# Reshaping a nanobody against an Akkermansia flavodoxin-like domain

A loop proline presents its rigid, nonpolar ring beside a short strand and a helix rich in acidic residues. This site belongs to our target, a flavodoxin-like domain-containing protein from Akkermansia, and the binder is a nanobody. Every structure and outcome here is a computer prediction, with no binding measurement behind it.

Target sequence: MEITIIYGTETGNSESLAQDARAKLTKLGHQAKVVDMEGMTVEQLKNAGTLLVITSTWGDGEPPTNAEALHQELKDSSEDLSEVSYAVFALGDEFYENFCQAGKDFDSFLECLKAQRLLPVVLSNGDHDDTFPEWVDAIAEKLS

Starting nanobody: EVQLVESGGGLVQAGGSLRLSCVASGINLRFNRMAWYRQPPGNERDWVATIQLGIKEYADSVKGRFTVSRDNAKNTLYLQMNSLEPEDTATYYCWDAFEKIWGQGTLVTVSS

Predicted complex (target, then binder):
Amino acid sequence: MEITIIYGTETGNSESLAQDARAKLTKLGHQAKVVDMEGMTVEQLKNAGTLLVITSTWGDGEPPTNAEALHQELKDSSEDLSEVSYAVFALGDEFYENFCQAGKDFDSFLECLKAQRLLPVVLSNGDHDDTFPEWVDAIAEKLS
Amino acid sequence: EVQLVESGGGLVQAGGSLRLSCVASGINLRFNRMAWYRQPPGNERDWVATIQLGIKEYADSVKGRFTVSRDNAKNTLYLQMNSLEPEDTATYYCWDAFEKIWGQGTLVTVSS
């Protein structure tokens, strides 16, 4: 399967998880690549195949800096993403009122543009070392 | 529309057991971060247990006595409560982190 993994991060955690997912999915025979959300456009997402979104959330529920442009473009877009399948893994902290809001936004925006949800969004609470491997396994199961 | 409906509460003697259920609609329990909370009479709502995917976490006060689980085919979350003590008396709520919604609660009373 062709898999595009995009990440939104400020401290590198989402990028590190994205590389882990790429390595595992490649060992399973998929064509996986990791792409920084910075510079990514909604038009480019139309060719993503299976889209995996890994992102953290800033203070007031804002996306990380490298994800701001894509987040805004998805929010405002009328593109048809019905050929895209997707899943979202969010890194967050329940201490904040806007827990995992960026990930929830990406999930909602992609659904509004008719992308096909593979798995419900996963909202991690500082426990991504435990939950992320299980998420990747669930992705691999869904794609098999 | 997401809804959570708890059941299974009641009166039980100390040392007894109960199993609480939370039937969910509009969500997929396998992937959602789901939790049980309890509110003792006249007190604040306290966290009891959380489940997401294969990961379970418990408050220290219930560890070893309570077990959270789910039946994905029935879209139902469970809380198995063993070795109950009077301090476990509370209204028990299930909670969904994604929608940030509560069920109506089910009362558990543990008598001496």
């Amino acid at each position: 399967m062709e898999i595009t993994i995009i990440y939104g991060t400020e401290t590198g955690n989402s990028e590190s998880l994205a590389q882990d997912a790429r390595a595992k999915l490649t060992k399973l025979g998929h064509q996986a690549k990791v792409v920084d959300m910075e510079g990514m456009t909604v038009e480019q997402l139309k060719n993503a195949g299976t889209l995996l979104v890994i992102t953290s959330t800033w203070g007031d529920g804002e996306p990380p800096t490298n994800a701001e442009a894509l987040h805004q473009e998805l929010k405002d877009s009328s593109e048809d993403l019905s050929e895209v399948s997707y899943a979202v893994f969010a890194l967050g902290d329940e201490f904040y009122e806007n827990f995992c809001q960026a990930g929830k936004d990406f999930d909602s925006f992609l659904e509004c543009l008719k992308a096909q949800r593979l798995l419900p969004v996963v909202l991690s609470n500082g426990d991504h070392d435990d939950t992320f491997p299980e998420w990747v396994d669930a992705i691999a199961e869904k794609l098999s | 529309e997401v809804q959570l409906v708890e059941s299974g509460g009641g009166l039980v003697q100390a040392g007894g057991s109960l199993r609480l259920s939370c039937v969910a609609s509009g969500i997929n329990l396998r992937f959602n971060r789901m939790a049980w909370y309890r509110q003792p009479p006249g007190n604040e709502r306290d966290w009891v247990a959380t489940i997401q995917l294969g990961i379970k976490e418990y408050a220290d006060s219930v560890k070893g006595r309570f077990t959270v689980s789910r039946d994905n085919a029935k879209n139902t979350l469970y809380l198995q409560m063993n070795s109950l003590e009077p301090e476990d008396t509370a209204t028990y709520y299930c909670w969904d982190a994604f929608e940030k919604i509560w069920g109506q609660g089910t009362l558990v009373t543990v008598s001496s």

Numbering runs sequentially along each chain, without an antibody scheme. At the start, the binder's CDR1 loop covers that proline, Pro120, while CDR2 meets the target's strand and helix, and CDR3 lies against target Lys104, Val121 and Leu123. Each step makes replacements in the incumbent, the best binder so far.

## CDR2 and the acidic helix

Step 1 makes Leu53Tyr and Gly54Ser in CDR2, and scores below the incumbent. Leu53 rests against Glu134 of the target helix, which Gly54 only grazes. Both replacements add bulk and a hydroxyl, but the variant cannot be placed reliably, so their contacts are unknown.

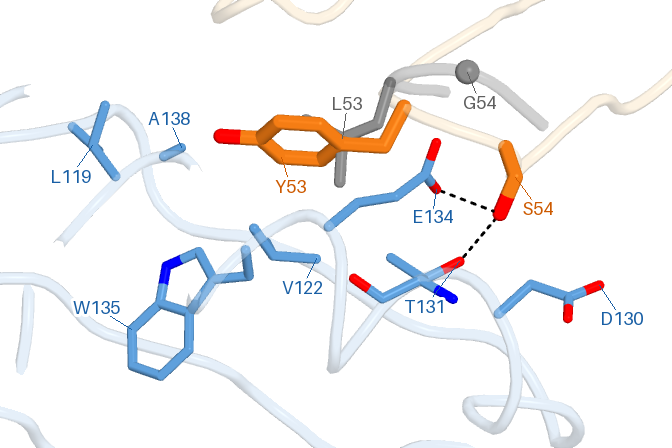
Leu53Tyr and Gly54Ser near target Val122, Thr131 and Glu134, with old side chains gray, new ones orange and target residues blue. Dashes in these pictures mark polar contacts in a single prediction; a bond that most other predictions lack is treated as absent in the text.

Step 2 combines Gln52Thr and Leu53Asn with Trp95Arg in CDR3, and is predicted to be severely damaging. Gln52 hydrogen-bonds to the backbone of target Leu123, while Trp95 just brushes target Glu94. No dependable pose emerges. Threonine may be too short to reach the strand, and asparagine gives up leucine's nonpolar surface.

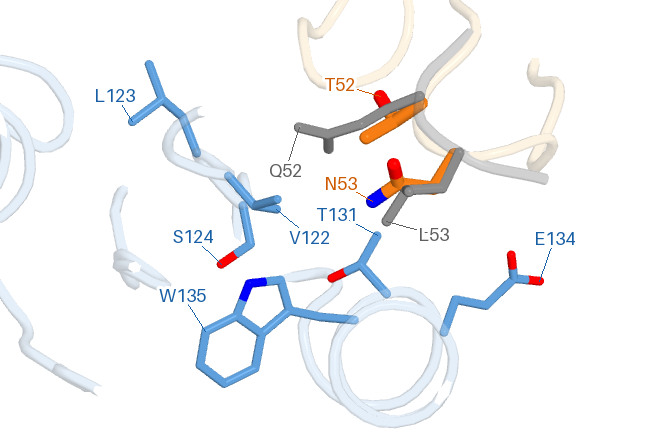
Leu53Asn and Gln52Thr, laid onto the incumbent's pose, near target Leu123, Thr131 and Glu134.

Step 3, Arg30His in CDR1 with Gln52His, scores far below the incumbent. Arg30 forms a salt bridge with target Glu141, farther along the helix. Histidine is shorter and mostly neutral, so it probably cannot sustain that bridge, and its ring may not reproduce Gln52's hydrogen bond. The modelled complex is too uncertain to check either idea.

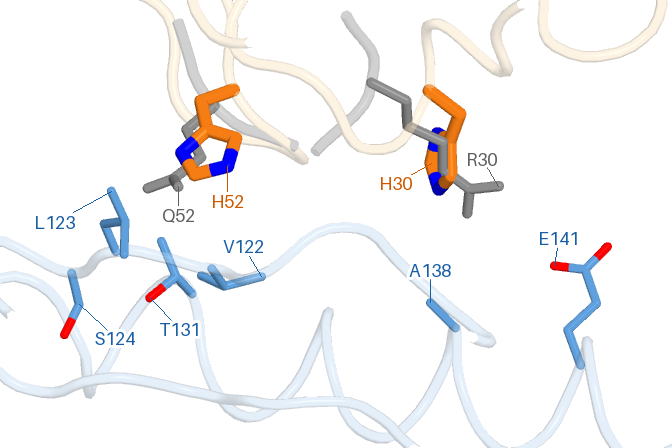
Gln52His and Arg30His near target Leu123, Ala138 and Glu141.

## The phenylalanines of CDR1 and CDR3

In step 4, Asn28Asp in CDR1 and Phe98Leu in CDR3 are predicted to be damaging. Asn28 touches target Pro120. Phe98 lies against target Lys104, Val121 and Leu123, and its backbone hydrogen-bonds to that lysine. The variant's placement is unclear, but leucine may cover this surface less fully, and aspartate would put a charge beside a nonpolar ring.

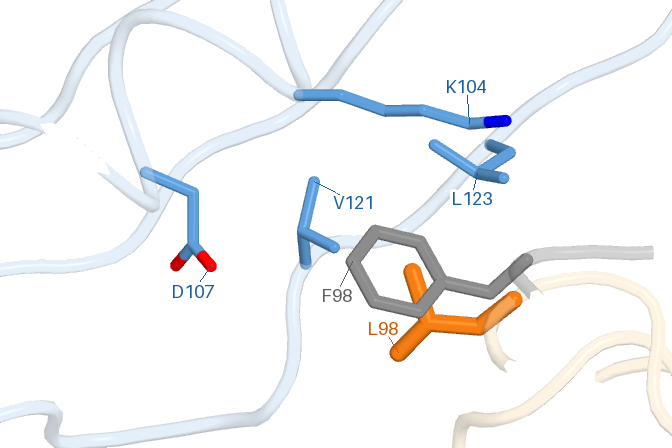
Phe98Leu among target Lys104, Asp107, Val121 and Leu123.

Step 5 pairs Phe31Leu in CDR1 with Lys100Phe in CDR3 and scores below the incumbent. Phe31 sits on a hydrophobic patch of target Leu119, Pro120, Val122 and Ala138. Lys100 donates a hydrogen bond to the backbone of target Glu97, which a phenyl ring cannot do. With no trustworthy new pose, either replacement could be responsible.

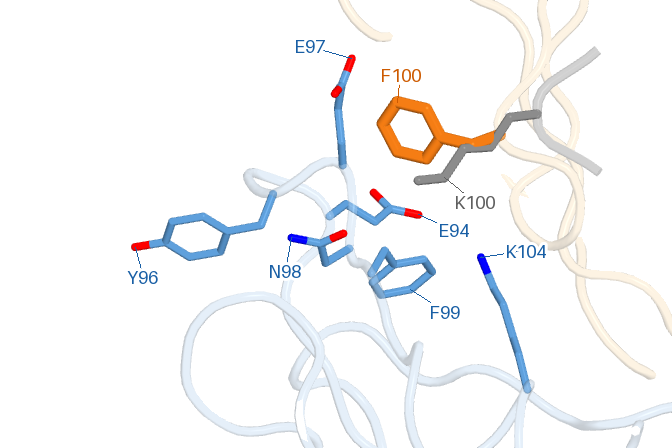
Lys100Phe beside target Glu94, Glu97 and Phe99.

Glu57Ile in CDR2 and Phe98Ile, tried in step 6, are predicted to be damaging. Glu57 lies close to target Asp127, so removing its charge should ease repulsion. Any such relief may be outweighed by losing the broad ring at 98, though the new contacts cannot be established.

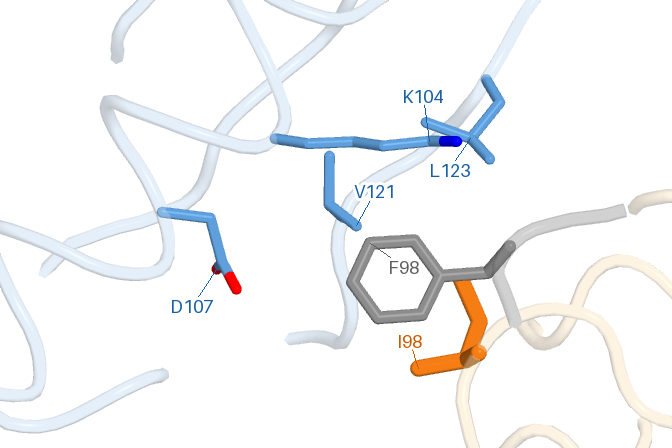
Phe98Ile near target Lys104, Val121 and Leu123.

Step 7 makes Phe31Leu, Ile55Arg and Ala97Gly, one in each CDR, and scores far below the incumbent. Ile55 leans on target Asp130, and Ala97 skims target Glu94 and Phe99. Arginine looks suited to an acidic helix, yet the variant finds no convincing position. A smaller side chain at 31 and a more flexible CDR3 could both contribute.

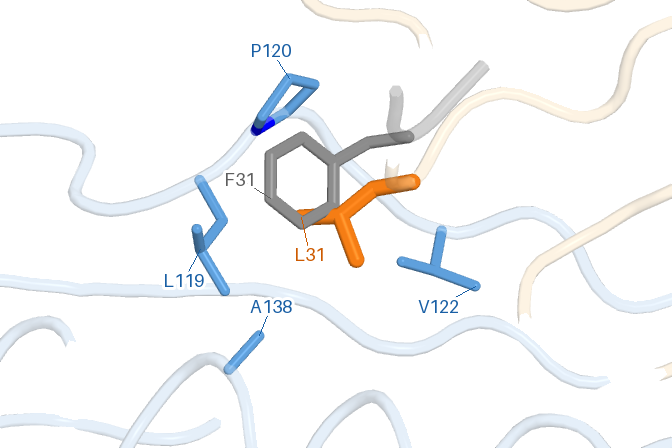
Phe31Leu near target Leu119, Pro120, Val122 and Ala138.

Step 8 brings Arg33Ser in CDR1 together with Phe98Leu and Lys100Asp, a set predicted to be severely damaging. Arg33 forms salt bridges with target Glu94 and Asp127. The new geometry is unresolved, but removing two positive charges and adding a negative one plausibly suits this acidic surface poorly. The starting design remains the incumbent.

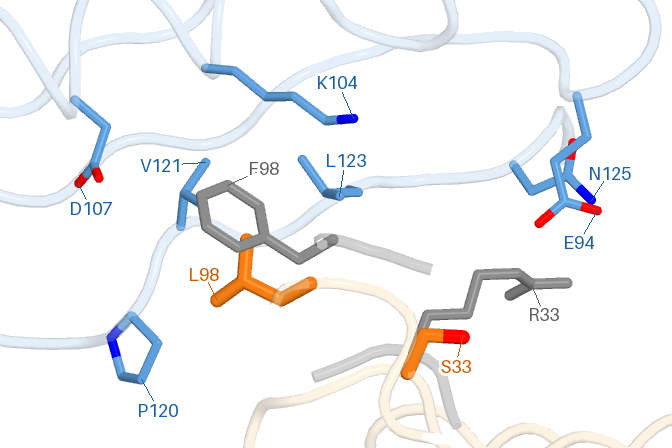
Phe98Leu and Arg33Ser near target Glu94, Lys104, Leu123 and Asn125.

## From the proline loop to the helix face

Step 9 makes Asn32Tyr and Met34Leu in CDR1, plus Gly54Ser, and scores above the incumbent. Asn32 has no stable target contact, whereas Tyr32 settles against target Pro120, a common pairing of aromatic and proline rings. Ser54 hydrogen-bonds to target Glu134 through both backbone and side chain. Position 34 stays out of regular contact. Either new interaction may help, and all three replacements carry forward.

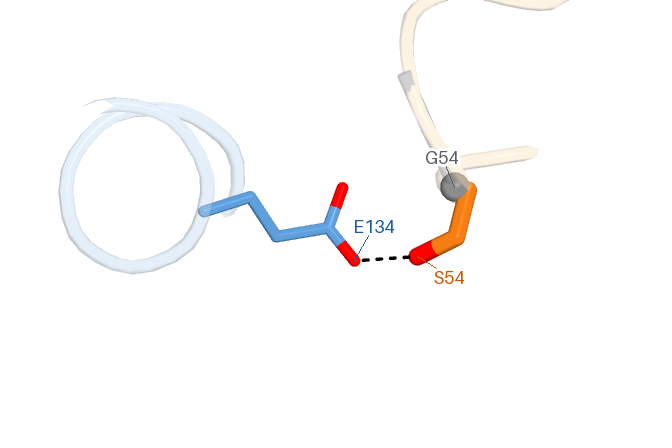
Gly54Ser beside target Glu134.

In step 10, Leu53Tyr and Ile55Val are predicted to be advantageous, and both are kept. The pose shifts. Position 53 exchanges target Thr131 for Val122 while staying on Glu134, and position 55 moves from target Asp130 to Asp127 and Thr131. Phe31 trades target Val122 for Lys142, and Asn28 leaves target Pro120. Arg33 loses target Asn125, which now hydrogen-bonds to binder Glu57, although that glutamate also approaches the like charge of target Glu94.

Notice that Tyr53 and Ser54 are the pair from step 1. Their value appears to depend on the rest of the binder, which now differs at 32, 34 and 55.

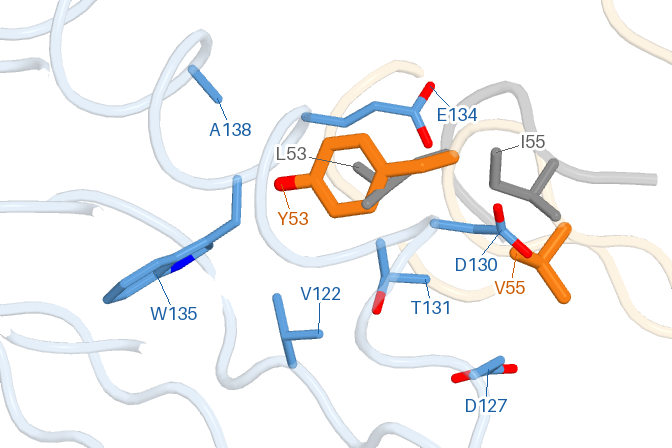
Leu53Tyr and Ile55Val near target Val122, Asp127, Thr131 and Glu134.

Step 11, Phe31Leu with Ser54Val, scores far below the new incumbent. Phe31 now contacts target Leu119, Ala138 and Lys142, a span that leucine may struggle to cover. Valine lacks the hydroxyl that Ser54 offers target Glu134. Both explanations are tentative because the variant has no well-defined pose.

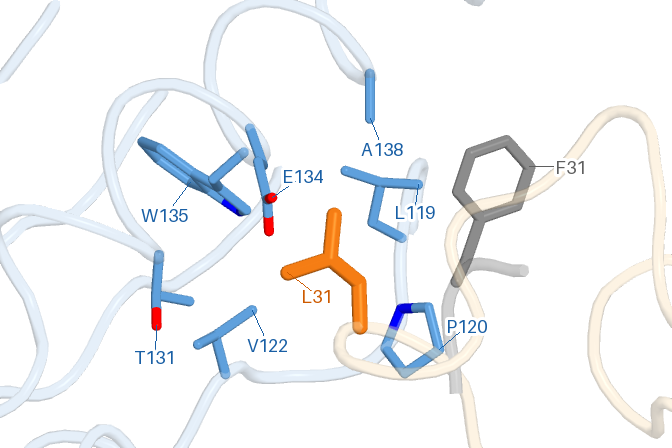
Phe31Leu near target Leu119, Pro120, Glu134 and Ala138.

Step 12 introduces Phe31Tyr and Ala97Glu, which are predicted to be advantageous and enter the incumbent. Tyr31 keeps phenylalanine's contacts, adds target Pro120 and hydrogen-bonds to target Glu141. Meanwhile, Tyr53 moves from target Val122 to Ala138. The binder's Glu97 only grazes target Leu123, where alanine has no lasting contact. Tyrosine seems the likelier contributor, since it suits a nonpolar patch with an acidic rim, but this step does not isolate it.

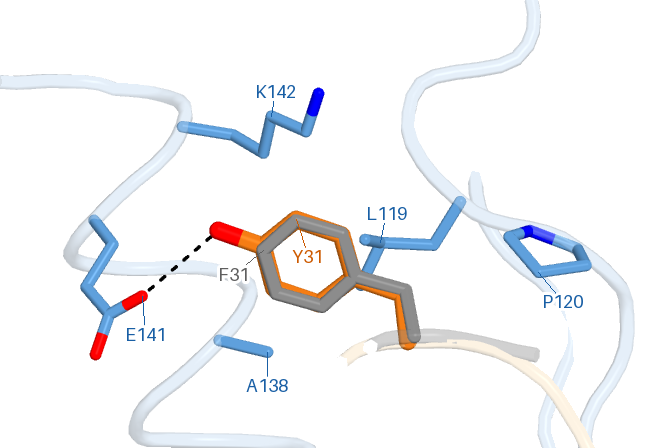
Phe31Tyr among target Leu119, Pro120, Ala138, Glu141 and Lys142.

With Tyr53Leu, Val55Ile and Glu57Leu, step 13 scores below the incumbent. Leu53 contacts target Val122, Thr131, Glu134 and Trp135, but misses Ala138. Ile55 swaps target Asp127 for Ser124, and Leu57 rests on target Glu94 and Asn125, shedding both repulsion and a hydrogen bond. Gln52 gains a hydrogen bond to the backbone of target Val121, while Tyr31 loses target Pro120. These mixed changes do not clearly explain the result: added contacts need not improve a design.

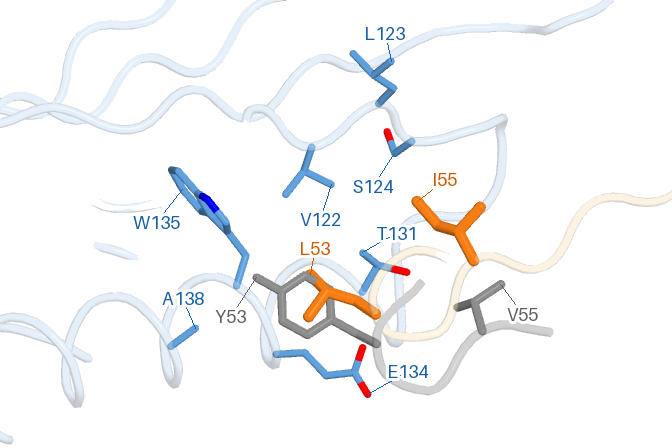
Tyr53Leu and Val55Ile near target Val122, Ser124, Thr131 and Trp135.

Step 14 tries Tyr31Ile and Val55Ala and is predicted to be damaging. Ile31 holds target Leu119 and Pro120 but no longer reaches Ala138, Glu141 or Lys142. Ala55 loses target Asp127 and scarcely meets Thr131, while Tyr53 slips from target Ala138 to Val122. The smaller side chains appear to leave the helix less well covered.

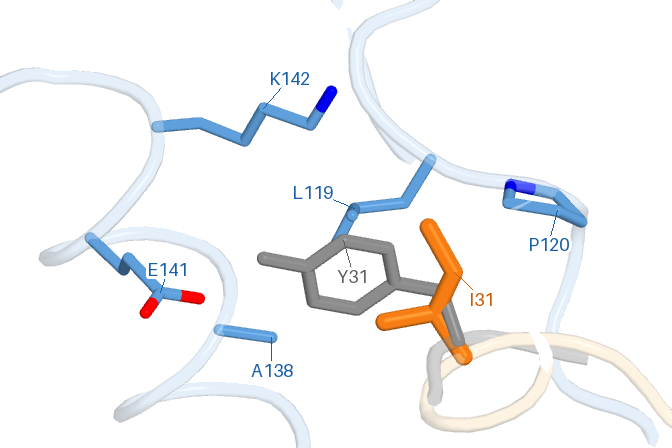
Tyr31Ile near target Leu119, Pro120, Ala138 and Glu141.

## The acidic loops beside CDR2

Step 15 makes Leu29Ile in CDR1, Glu57Pro in CDR2 and Glu99Asp in CDR3. It scores above the incumbent and takes its place. Positions 29 and 99 make no consistent target contact before or after. Pro57 makes none either, giving up the hydrogen bond to target Asn125 but removing a negative charge near target Glu94 and Asp127. Reduced repulsion is a reasonable inference, although changes in loop shape could also matter.

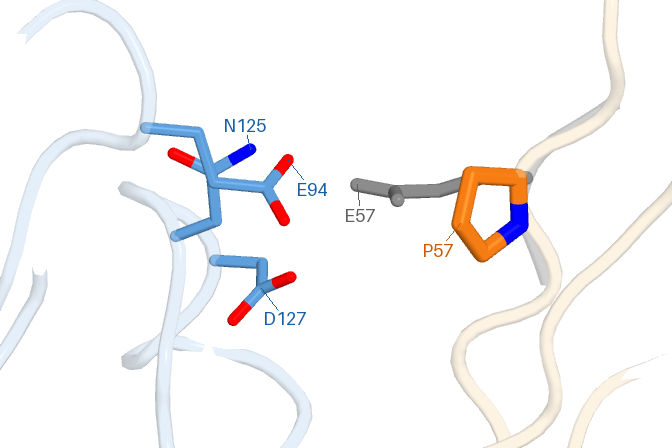
Glu57Pro near target Glu94, Asn125 and Asp127.

## The tyrosines of CDR1 and CDR2

Tyr32Asn and Tyr53His, in step 16, are predicted to be severely damaging. Tyr32 covers target Pro120, and Tyr53 lies along target Glu134 and Ala138. Smaller, more polar side chains probably cover both surfaces poorly, but no reliable arrangement emerges to show this.

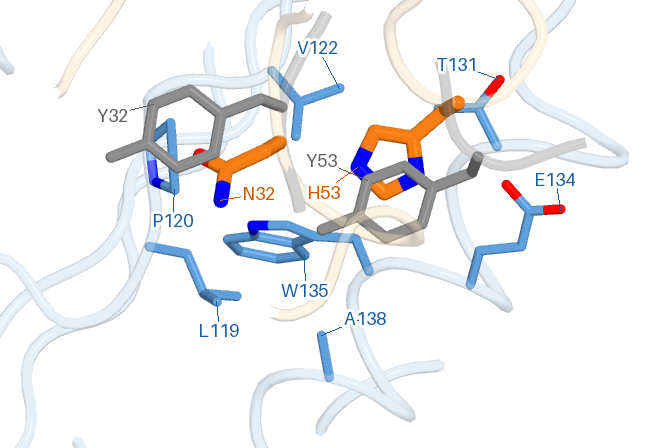
Tyr53His and Tyr32Asn near target Pro120, Glu134 and Ala138.

Step 17 combines Tyr31Phe, Tyr32Trp and Gln52Asn, and scores far below the incumbent. Each looks conservative, yet the binder's placement becomes uncertain. Phenylalanine lacks the hydroxyl for target Glu141, tryptophan may crowd target Pro120, and asparagine may fall short of the backbone of target Leu123.

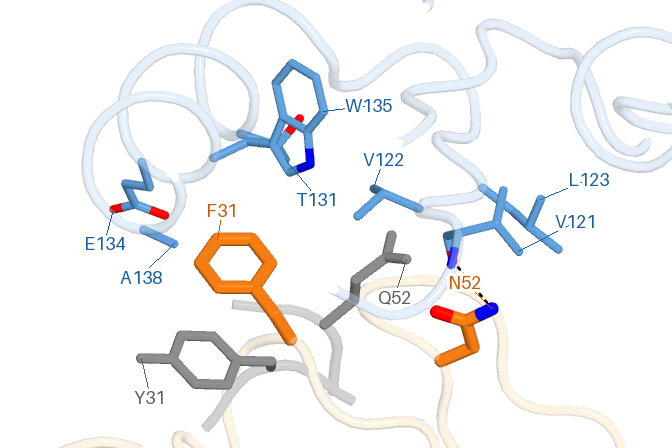
Tyr31Phe and Gln52Asn near target Val122, Leu123 and Ala138.

In step 18, Tyr31Phe with Tyr32Glu is predicted to be severely damaging. Phe31 retains the packing against target Leu119, Pro120, Ala138 and Lys142 but loses the hydrogen bond to Glu141. Glu32 still touches target Pro120, though with a charged side chain in place of a ring. The lost bond and the cost of shielding a carboxylate from water may both count.

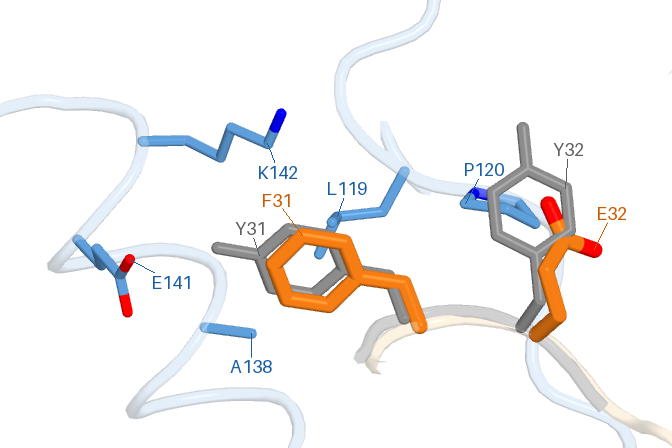
Tyr31Phe and Tyr32Glu near target Leu119, Pro120 and Glu141.

## The whole interface

The best design is the incumbent from step 15, which scores far above the start and has a confidently predicted interface. It carries Leu29Ile, Phe31Tyr, Asn32Tyr, Met34Leu, Leu53Tyr, Gly54Ser, Ile55Val, Glu57Pro, Ala97Glu and Glu99Asp.

Final nanobody: EVQLVESGGGLVQAGGSLRLSCVASGINIRYYRLAWYRQPPGNERDWVATIQYSVKPYADSVKGRFTVSRDNAKNTLYLQMNSLEPEDTATYYCWDEFDKIWGQGTLVTVSS

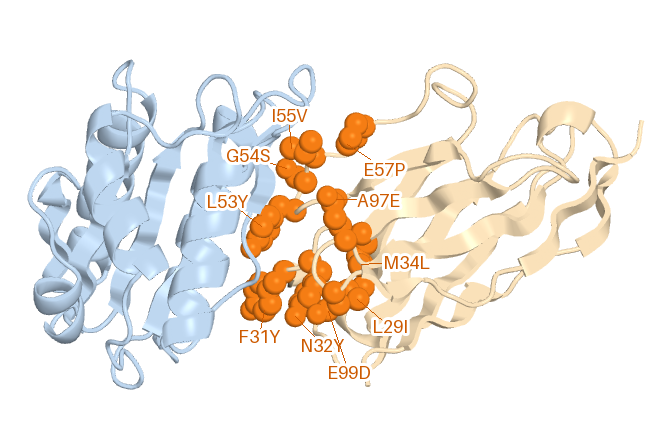
The final complex, with the target pale blue, the binder pale orange and side chains that differ from the start as orange spheres.

Because the replacements come in groups, preferences at single positions remain inferences. In CDR1, the predictions favor tyrosine at 31, spanning the target's proline loop and helix to reach Glu141, and another at 32 against target Pro120. Arginines at 30 and 33 pair with target Glu141 and Glu94, respectively.

In CDR2, they favor glutamine at 52 for the backbone of target Leu123 and, alongside those CDR1 residues, tyrosine at 53 and serine at 54 for target Glu134. Valine at 55 meets target Asp127 and Thr131. Uncharged proline suits 57, although variants with isoleucine or leucine there score below their incumbents. In CDR3, they favor keeping Phe98, which ends up against target Arg117, Pro120 and Val121.

The predictions argue against trading the rings at 31 or 98 for aliphatic side chains, putting a small polar or acidic residue at 32, shortening Gln52, removing the hydroxyl at 54, or giving up the arginines that face the target's acidic residues.